The target is an effector-associated domain 2-containing protein from Actinomadura.

Target sequence: MIDQSGPAGGGVARGPSAAGGEPLFAFVNTLTSLPSLTDDSGRATLVSLLPPALAASAQHDPRPRIHLFNLVLACLDHEGGLADLLAALSHMEGDSLPMRRALRAAAELTGRPAEAWNDHGG

Starting binder: SEALRRLERIKGVLQEFAQVYIDQGRFDDDEMEEVELHYRAFAFYLRRARRRLDGADARTYRRLRRIARALRRFLRNNGDPEDFRDLRRELRAA

This is the structural model for those sequences.
């Protein structure tokens, strides 16, 4: 299970979470790797695609990982929020390897199969 | 309940971080960020556990809530050793 964490893992925490983090952390980590979310502009676009009440409940943070963590928690706290998030991400990213990783991590987080999130049109 | 199970897993990770603090005397910035994120996850699952709380789990919930409060103080005071000792006490409580 030692994965492909390259030598330049950037922000690799020594200790417990590095080897087998919570599904929530795994999911957020996949989001930090999405090309659309690497800068503040992309994250602002993502927030603008979400229902206003959900968007308002997610605290901004200039640190991308923390901002995305806050957003994911807000989405999980609203009925349908994770589905809204994944739909917005699919819209921004399309069908890409990073997006497929995010969908698989979402399945692990929720216990729902990844196929439940693949049907963008429907 | 699933939220309580996730809380116990995060508690275990926090206990491992507590040992890191003991060994080093402090957390560096990356370690502080990881602990902050674990606090955010812990607080999230604590709220969910409260919503579905049955009588059998109330004592466990209150113990976990004390951990969350000690961890919040520790983070607010930038990892102060006095707050660490309080946090460790709560993490070790039966």
């Amino acid at each position: 299970m030692i994965d492909q964490s390259g030598p330049a893992g950037g922000g690799v925490a020594r200790g417990p979470s590095a080897a087998g983090g919570e599904p929530l952390f795994a999911f957020v980590n996949t989001l930090t790797s999405l090309p659309s979310l690497t800068d503040d502009s992309g994250r602002a676009t993502l927030v603008s695609l979400l229902p206003p009440a959900l968007a308002a409940s997610a605290q901004h943070d200039p640190r991308p990982r923390i901002h995305l963590f806050n957003l994911v928690l807000a989405c999980l706290d609203h009925e349908g929020g994770l589905a809204d998030l994944l739909a917005a991400l699919s819209h921004m990213e399309g069908d890409s390897l990073p997006m497929r990783r995010a969908l698989r991590a979402a399945a692990e987080l929720t216990g729902r199969p990844a196929e439940a999130w693949n049907d963008h049109g429907g | 309940s699933e939220a309580l199970r996730r809380l116990e897993r995060i508690k275990g990770v926090l206990q491992e971080f507590a040992q890191v603090y003991i060994d080093q005397g402090r957390f560096d910035d990356d370690e502080m960020e990881e602990v902050e994120l674990h606090y955010r996850a812990f607080a999230f699952y604590l709220r969910r556990a409260r919503r579905r709380l049955d009588g059998a789990d109330a004592r466990t919930y209150r113990r976990l809530r004390r951990i969350a409060r000690a961890l919040r103080r520790f983070l607010r005071n930038n990892g102060d050793p006095e707050d660490f000792r309080d946090l460790r006490r709560e993490l070790r409580a039966a």

All structures and outcomes here come from computation, not measurement.

## Mutant 1

The binder receives E36Q, L37W and F44M. E36 forms a salt bridge with target R63, L37 packs against target F25, R65, I66 and F69, and F44 against target L73, L76 and D77.

Predicted binding drops sharply. No reliable pose emerges, so the three substitutions cannot be judged separately.

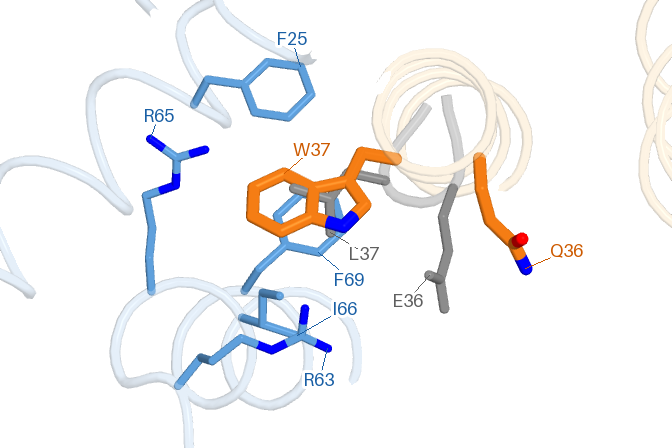
L37W and E36Q near target F25, R63, R65, I66 and F69, with old side chains gray, new ones orange and target residues blue. Here and below, any dashes link polar atoms that lie close in one sampled model; the text counts only contacts that most of the models share.

## Mutant 2

A41S alters a residue lying against target F25 and F69, while R51N removes a salt bridge to target D77.

Under these substitutions, the modelled interface becomes weaker. S41 keeps both neighbors, but N51 makes no lasting contact. A hydroxyl may be unwelcome beside the aromatic rings.

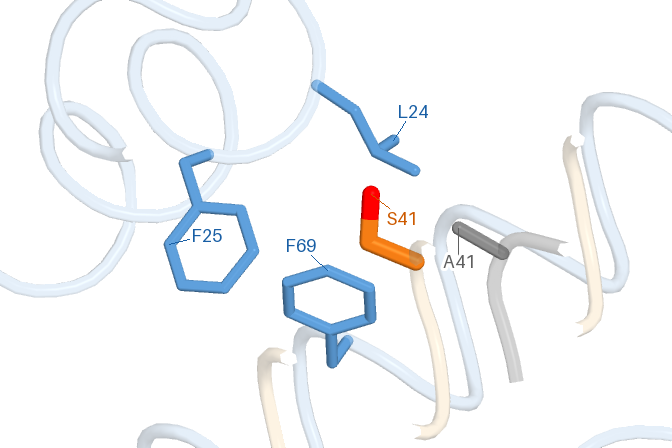
A41S with target L24, F25 and F69.

## Mutant 3

L37M changes the leucine beside target I66 and F69, and R47Y replaces another partner of target D77.

Predicted binding suffers. M37 loses target I66, Y47 only grazes target D77, and the binder's R51 bridge disappears. Looser packing and lost charge pairing could both contribute.

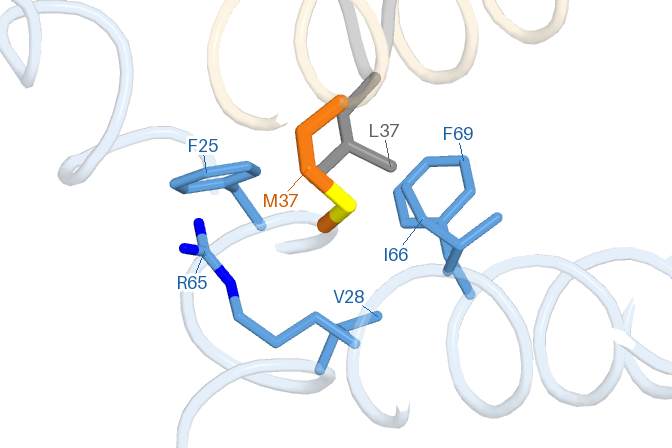
L37M with target F25, R65, I66 and F69.

## Mutant 4

V13L enlarges a residue resting on target P16, and Y45V shrinks one that brushes target E22 and L24.

These changes decrease the binder's predicted affinity. L13 slips off the proline, V45 makes no stable contact, and the binder's L37 loses target F25. The original sizes may fit better.

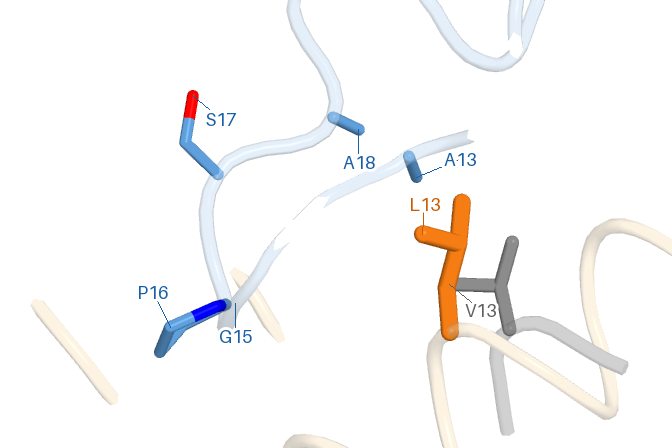
V13L with target P16, S17 and A18.

## Mutant 5

This mutant combines R9S, F17Y and A41G. R9 pairs with target E22, F17 rests on target P16, and A41 on target F25 and F69.

The result is a predicted gain in affinity. S9 hydrogen-bonds to target E22, and Y17 stays on the proline. Glycine at 41 may let the helices settle closer, since the binder's I10 and Y45 now pack against target F25 and L24, respectively. The R51 bridge is lost, suggesting it is dispensable. This becomes the parent sequence.

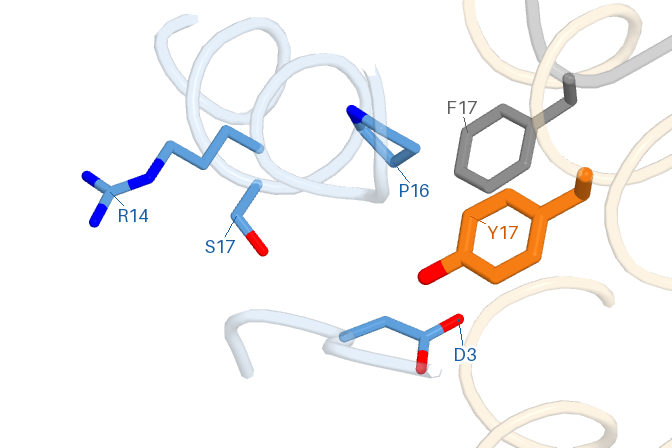
F17Y with target R14, P16 and S17.

## Mutant 6

The substitutions are I10V, Q24M and E33F. I10 touches target F25, Q24 has no stable partner, and E33 forms a salt bridge with target R65.

With these introduced, binding is expected to weaken greatly. V10 scarcely reaches the phenylalanine, and M24 stays uninvolved. F33 lies against target R63, R65 and I66 but cannot balance the arginines' charge, a plausible cost.

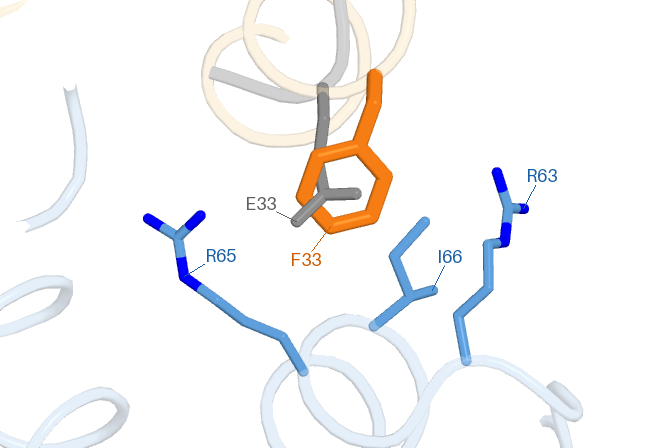
E33F with target R63, R65 and I66.

## Mutant 7

L37W comes with H38R and R48Y. L37 contacts target R65, I66 and F69, H38 contacts target F25, and R48 binds target D77 and the L76 backbone.

Predicted binding goes down. R38 keeps its contact, Y48 loses both, and W37 trades target I66 for F25, V28 and N29. The pose shifts, perhaps to accommodate the bulky tryptophan.

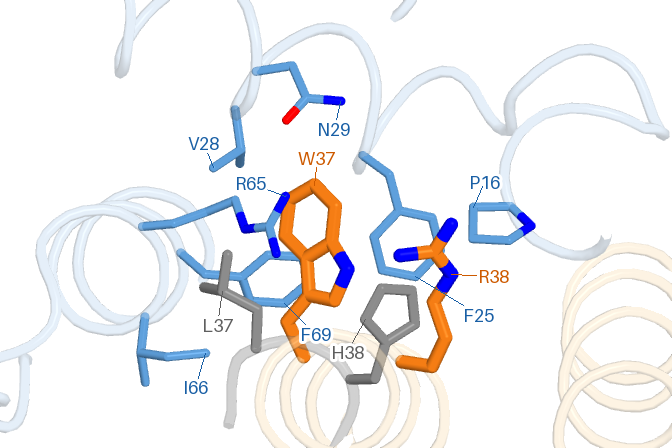
L37W and H38R with target F25, V28, N29, R65, I66 and F69.

## Mutant 8

R40Y replaces an arginine that packs on target I66 and F69 and hydrogen-bonds to target N70. F44R replaces the ring against target L73 and L76.

The modelled interface becomes much weaker, with no dependable pose. Putting a charge against two leucines is probably costly, though the tyrosine may share responsibility.

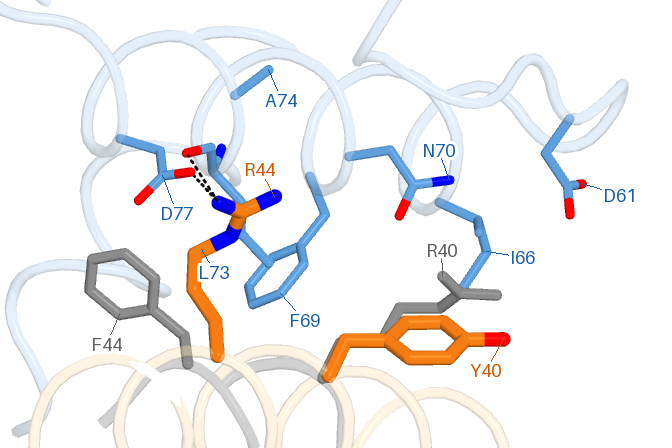
R40Y and F44R with target I66, F69, N70 and L73.

## Mutant 9

E36R reverses a charge that pairs with target R63 and lies near target D61. R40T shortens the side chain reaching target N70.

Computed binding suffers. R36 has no steady partner, T40 keeps only target F69, and the binder's E33 switches from target R65 to R63. Losing those polar links likely matters.

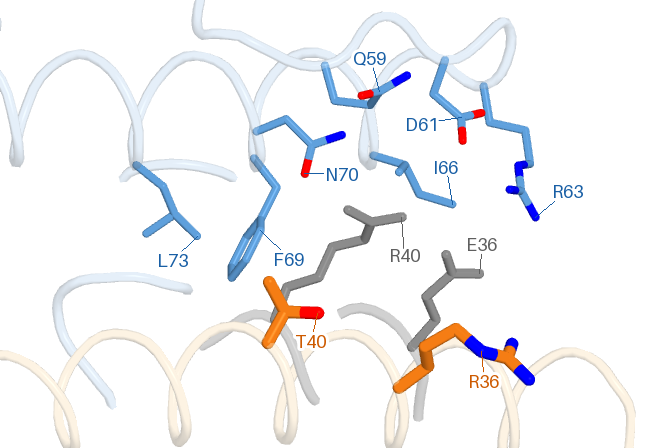
R40T and E36R with target D61, R63, F69 and N70.

## Mutant 10

E34Y, L37V and R40P all fall in the second helix. E34 pairs with target R65, while L37 and R40 both touch target I66 and F69.

The changes greatly decrease predicted affinity, and the model finds no convincing pose. Proline may distort the helix, compounding the removal of an acid and a shorter side chain at 37.

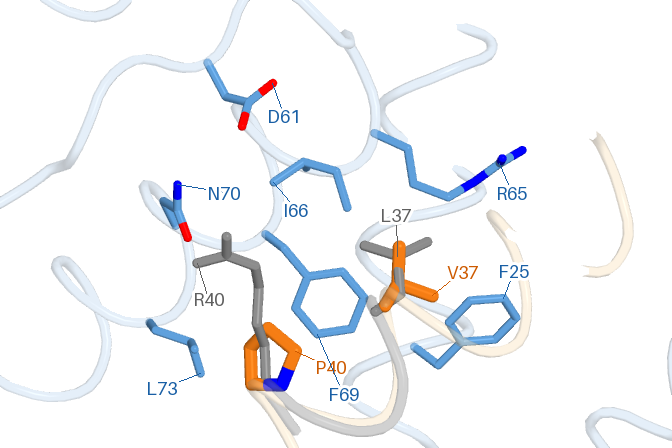
L37V and R40P with target R65, I66, F69 and N70.

## Mutant 11

Q15D changes a residue without stable target contacts. R40K changes the partner of target N70, which also sits near the positive target R63.

This mutant shows a gain in computed affinity. K40 retains target F69 and the N70 hydrogen bond without crowding R63, so reduced repulsion may help. D15 makes no lasting contact, though an indirect effect remains possible. Both enter the parent sequence.

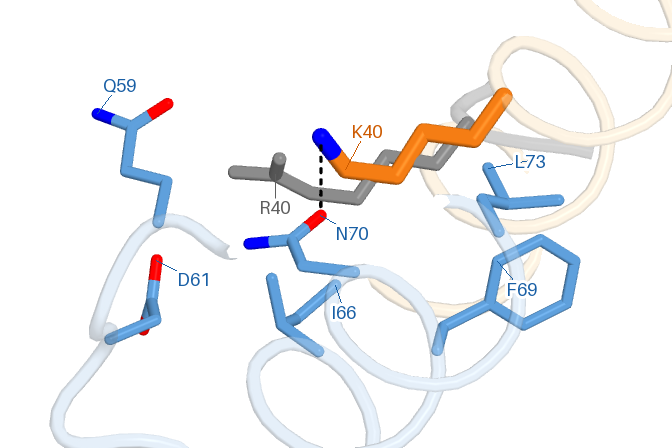
R40K with target I66, F69 and N70.

## Mutant 12

L7A, D54P and A56S alter three residues that have no steady contact with the target.

If they are introduced, predicted binding stays about the same. The replacements also stay off the interface, and new contacts between the binder's Y45 and target E22 bring no clear benefit. The parent sequence is kept.

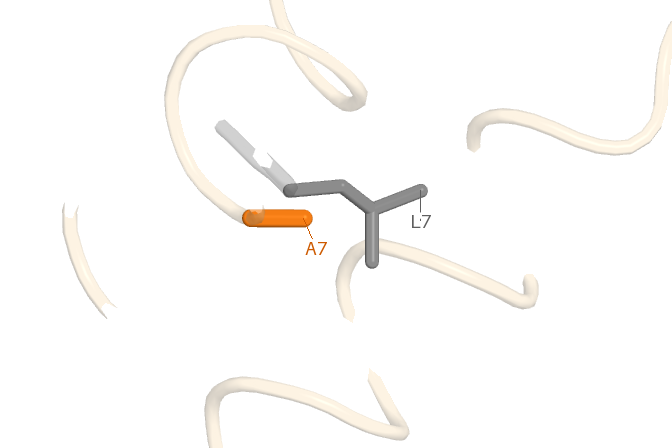
L7A, with no target residue near enough to show.

## Mutant 13

E16Q neutralizes a residue touching target P16 and hydrogen-bonding to the target's S17 backbone. F84M lies away from the interface.

Modelled binding stays put. Q16 loses both contacts, suggesting they contribute little, although the binder's K40 picks up target I66. Neither substitution is kept.

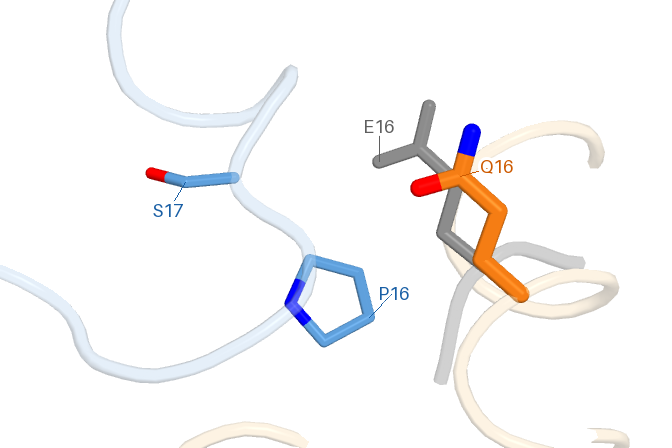
E16Q with target P16 and S17.

## Mutant 14

E16V revisits the position beside target P16 and S17, and L37N alters the leucine against target R65, I66 and F69.

The predicted interface becomes far weaker, with no trustworthy pose. Since glutamine is tolerated at 16, the likelier cause is polar asparagine on a hydrophobic patch, though valine is not tested alone.

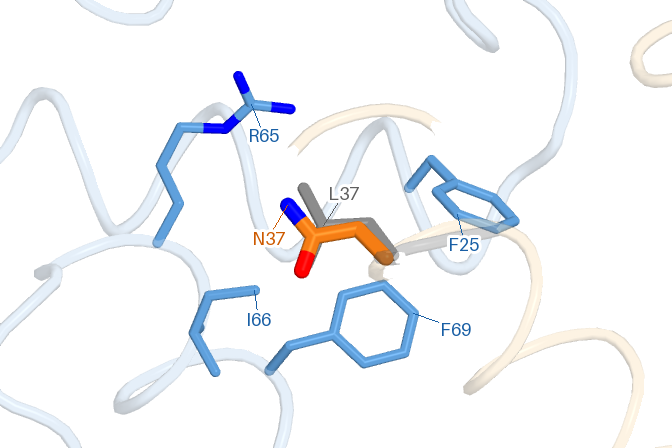
L37N, laid onto the parent's pose, with target F25, R65, I66 and F69.

## Mutant 15

F42L and D80A replace residues with no persistent target partners.

Predicted binding is essentially unaffected. Neither replacement engages the target, and a new hydrogen bond from the binder's R6 to the target's L109 backbone makes little apparent difference. The parent sequence stands.

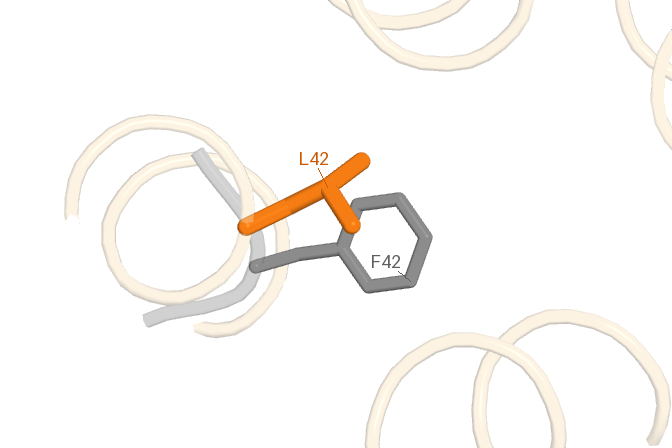
F42L, with no target residue close enough to draw.

## Mutant 16

Y17W enlarges a ring that hydrogen-bonds to the target's R14 backbone. D28T changes a loop residue that has no stable contact in the parent sequence.

The pair increases predicted affinity. W17 packs against target G15 and P16 and hydrogen-bonds to the proline's backbone. The binder's V13 regains target P16, and its S9 regains target E22. The broad indole probably suits this loop, while T28 remains unengaged. Both are carried forward.

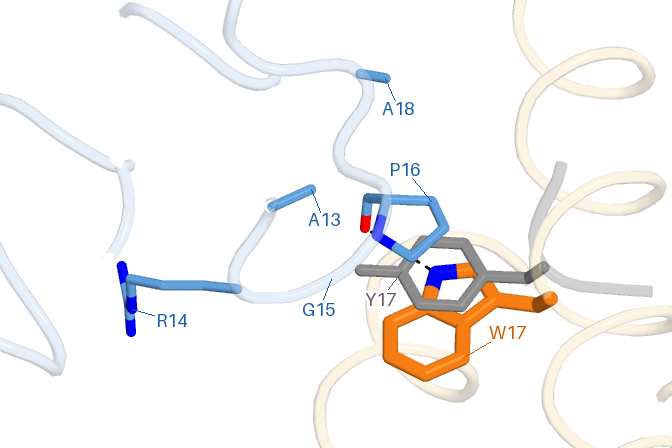
Y17W with target R14, G15 and P16.

## Mutant 17

The substitutions are E16K, E33Q and R48E. E16 touches target P16, E33 pairs with target R65, and R48 hydrogen-bonds to the target's L76 backbone.

The outcome is a large loss in predicted affinity. K16 keeps its contact, but Q33 loses the salt bridge and E48 puts negative charge beside target D77. The binder's R6 and S9 also release target E22. Poorer charge matching is the likely cause.

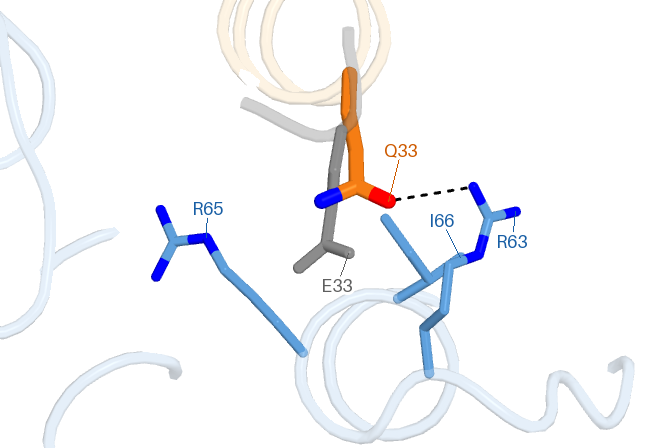
E33Q with target R63, R65 and I66.

## What the target wants

The best design is mutant 16, predicted to bind far better than the start. It carries R9S, Q15D, F17W, D28T, R40K and A41G.

Final binder: SEALRRLESIKGVLDEWAQVYIDQGRFTDDEMEEVELHYKGFAFYLRRARRRLDGADARTYRRLRRIARALRRFLRNNGDPEDFRDLRRELRAA

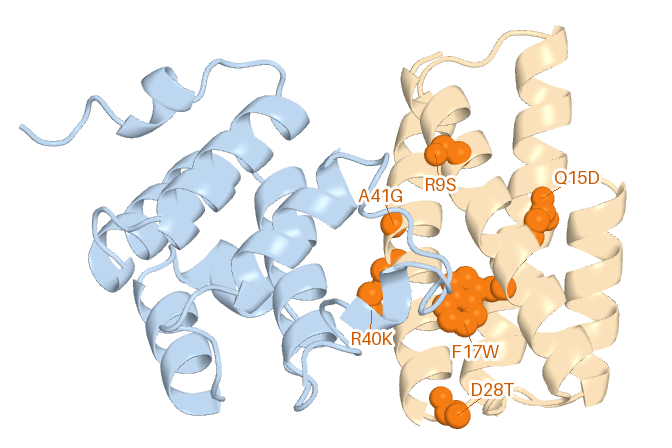
The final complex, with the target pale blue, the binder pale orange and side chains differing from the start as orange spheres.

The predictions favor a hydrophobic center on the binder's second helix: L37 against target I66 and F69, F44 against target L73 and L76, Y45 against target L24, and minimal bulk at 41. Around it, they favor acids at 33, 34 and 36 for target R63 and R65, lysine at 40 for target N70, and arginines at 47 and 48 toward target D77 and the L76 backbone.

On the first helix, the models favor W17 and V13 against the target's P16 loop, I10 on target F25, and R6 and S9 at target E22.

The predictions argue against replacing L37, removing the acids that face the target's arginines, putting charge at 44 or an acid at 48, and placing proline within the binding helix. Because every mutant combines substitutions, these preferences are inferences rather than isolated effects.